Reading the interface of a minibinder against MraZ

The starting design is a 67-residue minibinder, modelled with its first and third helices lying against the transcriptional regulator MraZ from Rickettsia canadensis.

Target sequence: MNVFLSKYVNGVDKKSRVSVPANYRAVLGQELFNGVIAYPSIRNKCIEACGISHIEKLRQMIETLDPYSEERDAFETIIFGEALQLSFDSEGRVMLPQSLMQHAGIEEQACFVGKGVIFEIWQPQNFEKYLNSAQKIAYEKRLTLRNAN

Starting design: GQEEINELAKEVFKAAQSGDLDRAERIIEDNKSKFTENQLEQAYLALNAFTKLHEAREAREEEEEEQ

Backbone model:
């Protein structure tokens, strides 16, 4: 089972190159394309990425959305217009296009977050804010459930 | 080698993404012998996924224009 797990933080050099974690490259080791498919996340200020073999899974996710929703239109627009093929160099790095860096707010460091079928690339402080917010919401929902009438 | 396979994969993806599905298929078919069985399976899977995406988008656009 090939899944992306764990969090890693790597530096982004002046040519916008960043090492993809070795464990993630191992997940991608049997992919047709030696690299990643990357696109801006609809829901968060981060980059989402996967192997080319996962495009069908993305299609299945799109198919679960209301055919006339703005969310489905946005996701289809991202797949048709924004998704980019980022090749690994000989050292396992990818060059992040400026459009993806601007979307995620990435400058000098990138945080890689495994999500199973895909992984995400975040500006590290933005991920910490997201994680803190998610933990706070989960705690508050637990308190709400205890107090429900 | 693998660099050639990477360039072919990029061409297939780009063609399929843009909706030039006949060209994407021709690239795969014309280079079939250069792919392993697993690589070929992945190429057709990606092509079929884009085909279904384009067909679904076109069907919705037709229905929206009729409203």
């Amino acid at each position: 089972m090939n899944v992306f797990l764990s969090k890693y933080v790597n530096g982004v050099d002046k040519k916008s190159r960043v090492s993809v974690p070795a464990n993630y490259r191992a997940v991608l080791g049997q992919e047709l394309f030696n690299g990643v498919i990357a696109y801006p996340s609809i829901r968060n200020k981060c980059i989402e990425a996967c192997g080319i073999s996962h495009i069908e899974k993305l299609r299945q996710m799109i198919e679960t959305l209301d055919p006339y929703s703005e969310e489905r239109d946005a996701f289809e627009t991202i797949i048709f217009g924004e998704a980019l093929q980022l090749s690994f160099d000989s050292e396992g790095r990818v060059m992040l296009p400026q459009s993806l860096m601007q979307h995620a707010g990435i400058e000098e460091q990138a945080c890689f977050v495994g999500k199973g079928v895909i992984f995400e690339i975040w500006q590290p402080q933005n991920f910490e804010k997201y994680l803190n917010s998610a933990q706070k919401i989960a705690y508050e929902k637990r308190l709400t459930l205890r107090n429900a009438n | 080698g693998q660099e050639e396979i990477n360039e072919l994969a990029k061409e297939v993806f780009k063609a399929a993404q843009s909706g030039d599905l006949d060209r994407a298929e021709r690239i795969i078919e014309d280079n079939k012998s250069k792919f392993t069985e697993n690589q070929l399976e992945q190429a057709y899977l990606a092509l079929n996924a884009f085909t279904k995406l384009h067909e679904a988008r076109e069907a919705r656009e037709e229905e929206e224009e009729e409203q």

The binder's first helix and Q42 meet the target loop from Q30 to N34. Binder F13 and F50 rest on a nonpolar surface formed by target I37, I52, I55, I79 and F80, and the end of the third helix reaches target P67, Y68 and E76. All structures and effects here are computational: a prediction decides each outcome, and nothing is measured. Every trial edits the best design so far and is compared with it.

Q: Is the variant with F13Y and A49L predicted to bind worse than the starting design?

A: Yes, far worse, and it cannot be placed reliably on the target. Binder F13 sits among target I37, I52, I55 and Q85, while A49 lies against target I55, E56 and R59. A buried hydroxyl or a crowded leucine could each be responsible. Neither edit is kept.

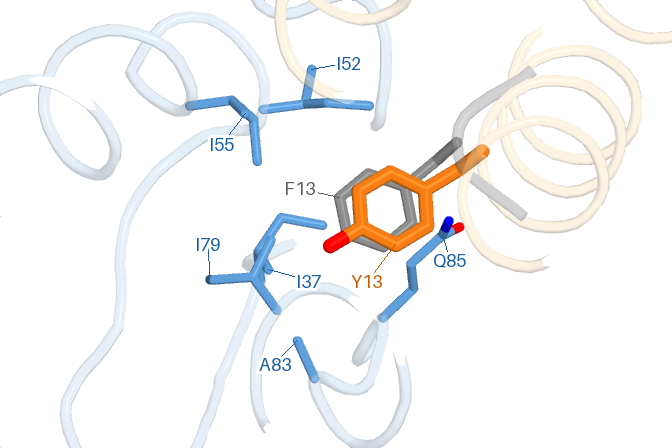
F13Y near target I37, I52, I55 and Q85, with the old side chain gray, the new one orange and target residues blue. The close-ups each come from a single predicted structure, whose polar contacts are dashed; a bond that most other predictions lack is treated as absent in the text.

Q: How do Q42W and A56Y rate as a change to predicted binding?

A: Very harmful, most likely, with no dependable binding position left. Binder Q42 hydrogen-bonds to the backbone of target Q30 and L32, which a bulky tryptophan would struggle to reproduce. Binder A56 only grazes target R72, though tyrosine there may also interfere. Both edits are dropped.

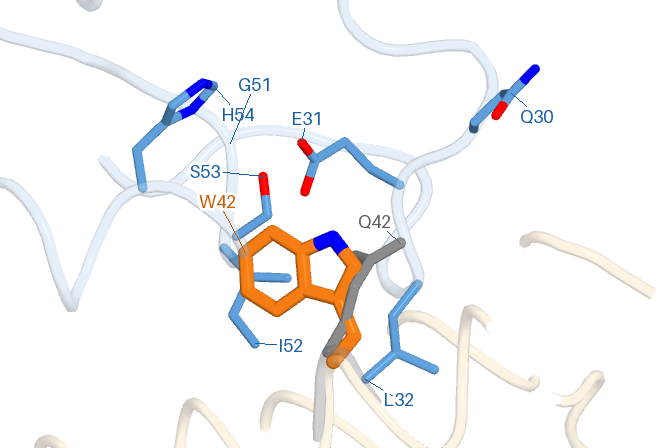
Q42W laid onto the earlier pose, near target Q30, E31 and L32.

Q: Q39W with A49R would impair recognition of the target. True?

A: True, predicted recognition suffers badly, and the docking becomes uncertain. Binder Q39 leans on target L32. Arginine in place of A49 could pair with target E56, but it also brings bulk and a like charge toward target R59. Either edit may be at fault, and the starting design stays.

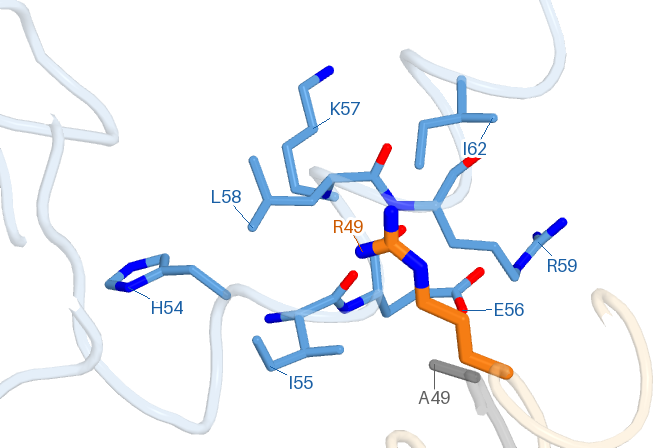
A49R laid onto the earlier pose, near target I55, E56 and R59.

Q: Imagine a version that differs only by F13V and N38D. How would its affinity compare?

A: Predicted affinity is lower, and the binder sits differently. V13 touches target L32 and F33 instead of the site around I37, I52 and I55, which valine may be too short to fill. Binder N38 hydrogen-bonds to the backbone of target Q30, whereas D38 finds no lasting partner. The pair is set aside.

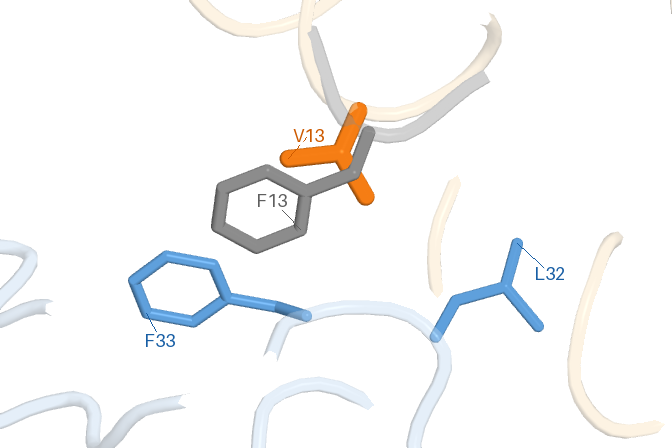
F13V beside target L32 and F33, with the old binder laid onto the new pose.

Q: Is the variant with A46L and E63A expected to bind worse than the best design so far?

A: No, it is predicted to bind better. Binder A46 hardly reaches target I52, while leucine nestles against both I52 and I55, plausibly filling a nonpolar gap. A63 gives up glutamate's hydrogen bond to target Y68 but still touches the ring, and binder Q42 loses contact with target S53. Leucine is the likelier explanation, though it is not tested alone. Both edits are carried forward.

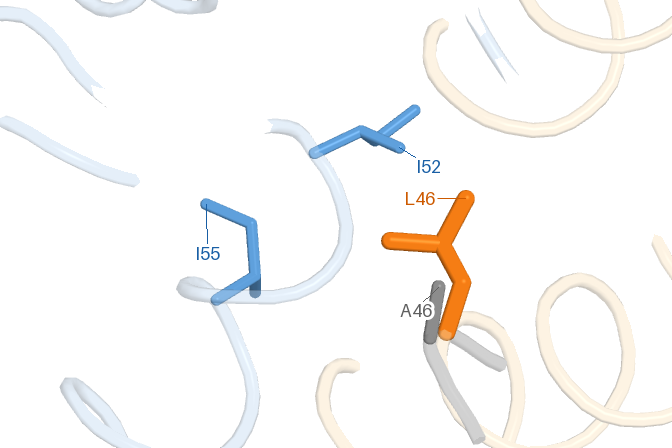
A46L beside target I52 and I55.

Q: How would you rate F50Y with H54Y?

A: Harmful to predicted binding, most likely. Binder F50 touches target I55, I79 and F80. Tyrosine hydrogen-bonds to the backbone of F80 but leaves both isoleucines, and binder Y54 loses histidine's contact with F80. Binder Q17 and R57 also come off F80, and Q17 loses its bond to the target I79 backbone. A new salt bridge from R57 to target E76 apparently cannot compensate, and neither edit stays.

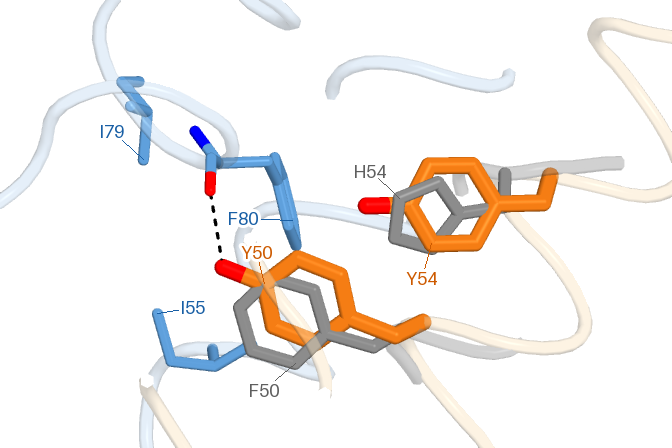
F50Y and H54Y near target I55, I79 and F80.

Q: Q2R with H54W would impair recognition. True?

A: Not true; recognition is predicted to improve. Binder R2 keeps glutamine's hydrogen bond to the backbone of target L32 and adds one to that of E31, a reach that suits arginine's long side chain. Binder W54 meets target F80 as histidine does, with a broader ring. Either could contribute, and both join the best design so far.

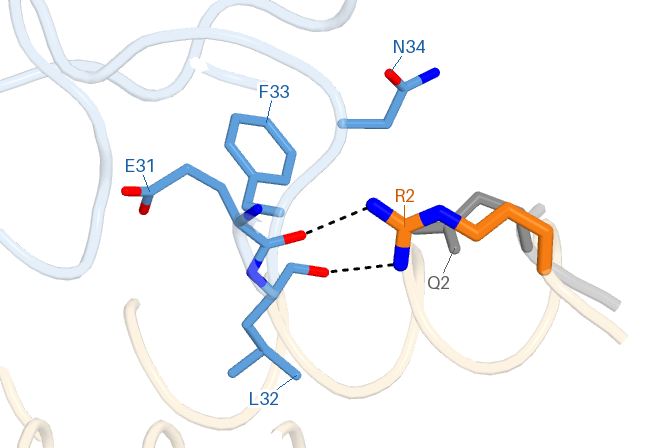
Q2R beside the target loop from E31 to N34.

Q: Suppose the only changes are F50Y and K52S. How would affinity compare?

A: It is predicted to be far lower. Binder S52 still touches target R59 and removes the like charge beside it, which looks helpful. But binder Y50 again trades target I55 and I79 for a hydrogen bond to the F80 backbone. The repetition suggests that this bond is a poor substitute for nonpolar contact. Both edits are discarded.

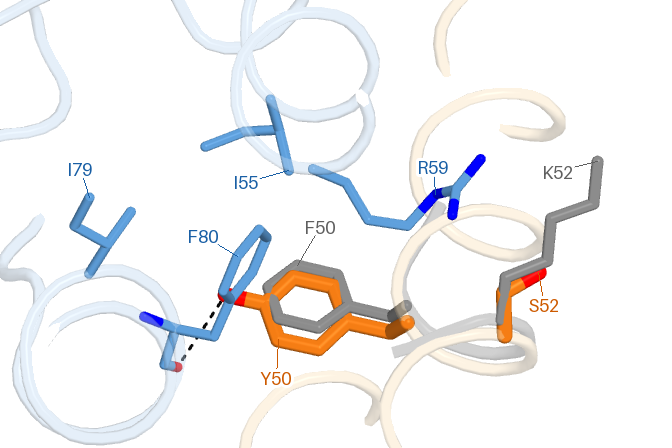
F50Y and K52S near target I55, R59, I79 and F80.

Q: Does the variant with F35Y and W54I bind worse in the prediction?

A: Yes, much worse, and no trustworthy arrangement emerges. F35, in a binder loop, rests on target L32, and binder W54 on target F80. The first edit adds a polar group to a nonpolar contact, and the second swaps a flat ring for a branched chain. Their effects cannot be separated, and neither is kept.

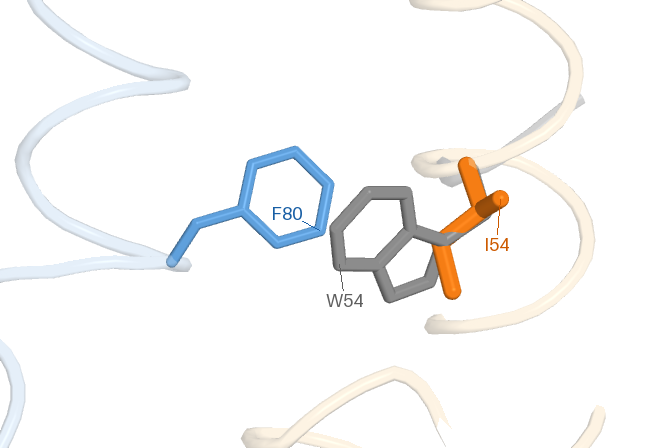
W54I laid onto the earlier pose, near target F80.

Q: How do A9H and K10L rate for predicted binding?

A: Very harmful, most likely. Binder A9 fits against target L32 and F33, but histidine holds only F33. Binder L10 loses lysine's contact with F33 and its backbone hydrogen bond to target Q85. The bonds from binder R2 and N6 to the target loop vanish too, so poorly fitting side chains may be prying the first helix away. Both edits are dropped.

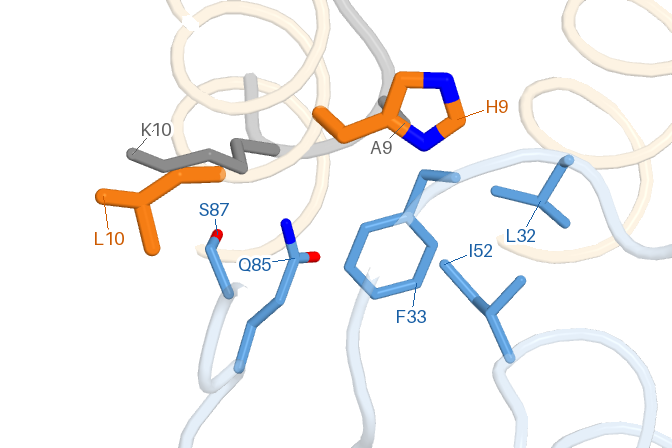
A9H and K10L near target L32, F33 and Q85.

Q: R60K with E64G would impair recognition. True?

A: Not true; predicted recognition stays about steady. In the best design so far, binder R60 forms salt bridges with target D73 and E76. Lysine loses D73 but keeps E76, the hydrogen bond to the target P67 backbone and the contacts with P67 and Y68. Binder G64 gives up glutamate's contact with Y68. This edge seems tolerant, but with no gain the edits are not adopted.

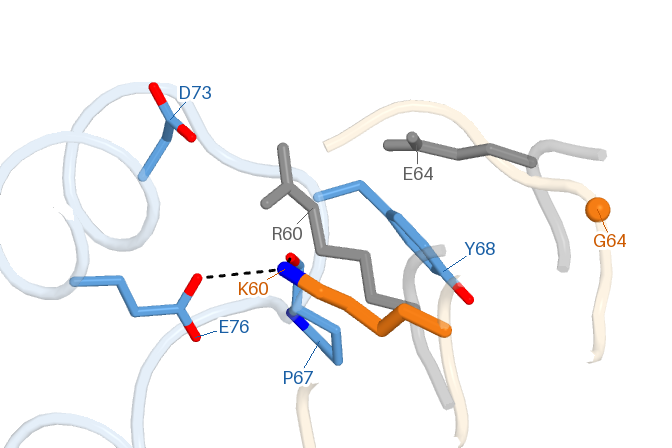
R60K and E64G near target P67, Y68, D73 and E76.

Q: Picture a version with Q17M and Q42E. Where would its affinity fall?

A: Far lower, by prediction. Methionine still touches target F80 but cannot make binder Q17's hydrogen bonds to the backbone of target I79 and A83. Binder E42 keeps a bond to the target L32 backbone and loses the one to Q30. Binder R2, K10 and F13 also shed contacts. Both edits remove an amide that can donate hydrogen bonds, a plausible cause, and neither is retained.

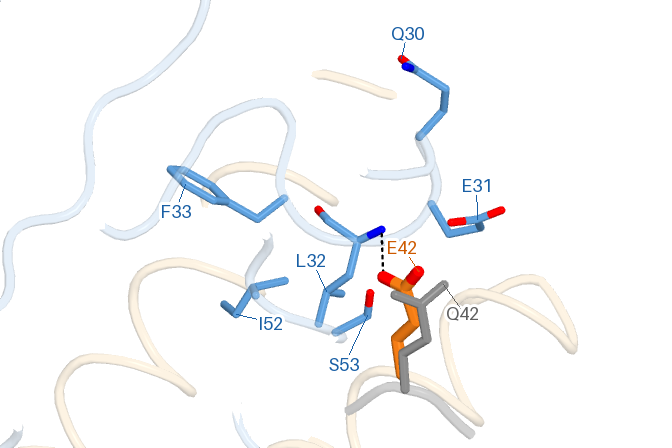
Q42E near target Q30, E31 and L32.

Q: Is the variant with K10M and N48D predicted to bind worse?

A: No, better. Binder M10 keeps lysine's contacts with target F33 and Q85, including the backbone hydrogen bond, and binder position 48 has no lasting target contact before or after. The contacts therefore do not explain the gain, although an uncharged, flexible chain may suit F33. Both edits are carried forward.

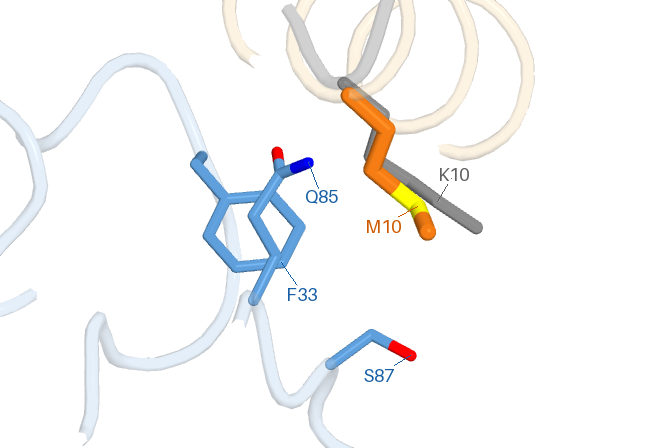
K10M beside target F33, Q85 and S87.

Q: How would you rate I5V with W54H?

A: Neutral for predicted binding, most likely. Binder position 5 only brushes target L32 with either side chain, and histidine keeps tryptophan's contact with target F80. Binder R60 loses its salt bridge to target D73 at little apparent cost. The best design so far is unchanged.

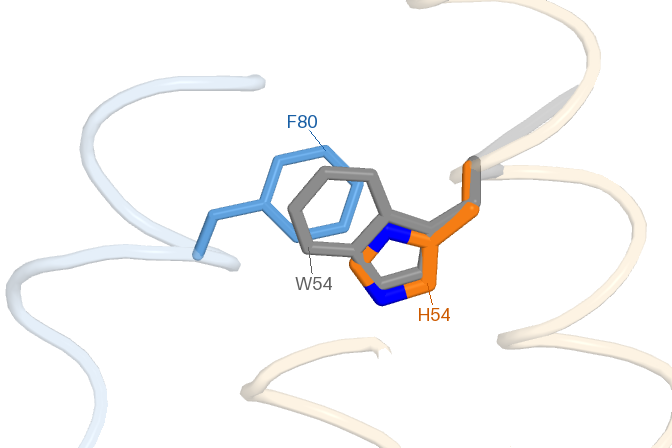
W54H beside target F80.

Q: L45Q with W54H would impair recognition. True?

A: Not true; predicted recognition is about the same. Binder L45 no longer touches the target consistently at this stage, and neither does glutamine. Histidine again meets target F80, so tryptophan's extra size seems dispensable. This hints that Q2R mattered in the earlier gain, without proving it. Neither edit is adopted.

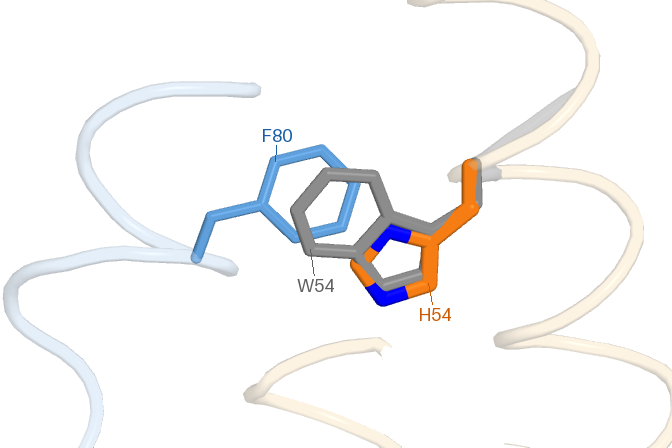
W54H and target F80 in the variant that also carries L45Q.

Q: If a version differs only by F50Y and W54D, how would its affinity compare?

A: The predicted affinity is far lower. Binder Y50 once more abandons target I55 and I79 for F80 and its backbone. Binder D54, short and charged, loses the contact with F80. Binder Q17 shifts its bonding from target I79 to F80 and G81, and binder L53 lets go of I79. The nonpolar center appears disrupted, and both edits are discarded.

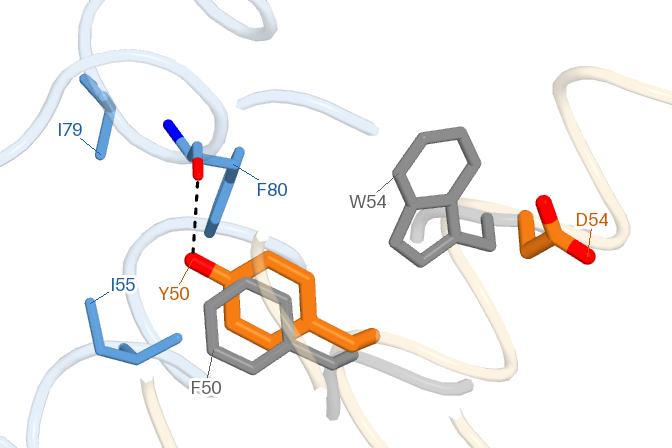
F50Y and W54D near target I55, I79 and F80.

Q: Is the variant with A9K and F35I expected to bind worse?

A: Yes, far worse, with no credible placement on the target. Binder A9 and F35 both touch target L32, and A9 also meets F33. Lysine may be too long and charged for that spot, while isoleucine may not replace the ring's surface. Neither edit is kept.

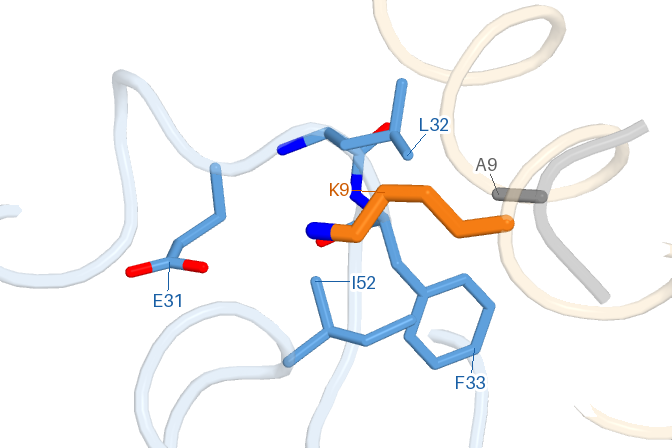
A9K laid onto the earlier pose, near target E31, L32 and F33.

The best design overall carries Q2R, K10M, A46L, N48D, H54W and E63A. It is predicted to bind far better than the start, with a confidently modelled interface.

Final design: GREEINELAMEVFKAAQSGDLDRAERIIEDNKSKFTENQLEQAYLLLDAFTKLWEAREAREEAEEEQ

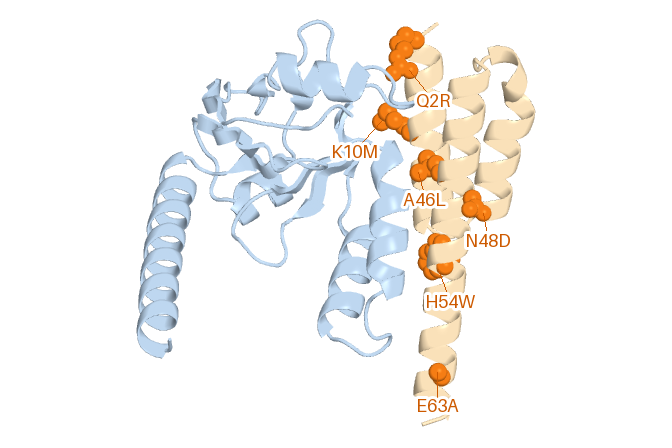
The final complex, with the target pale blue, the binder pale orange and side chains that differ from the start as orange spheres.

Since the edits come in pairs, what this target wants is inferred from patterns. The predictions favor a nonpolar center: binder F13, L46 and F50 covering target I37, I52, I55 and I79, with tryptophan or histidine at binder position 54 against target F80. Around it, they favor hydrogen bonds to the target backbone, from binder R2, N6 and Q42 to the Q30–N34 loop and from binder Q17 to I79 and A83. Binder M10 and F35 suit target F33 and L32, respectively, and either arginine or lysine serves at binder position 60, near target E76.

The predictions argue against tyrosine at binder position 50, which fares poorly in every pairing despite its new hydrogen bond. They also discourage enlarging the alanines at binder positions 9 and 49, or replacing F13, Q17, F35 or Q42. Binder positions 5, 45 and 64 appear to leave more freedom.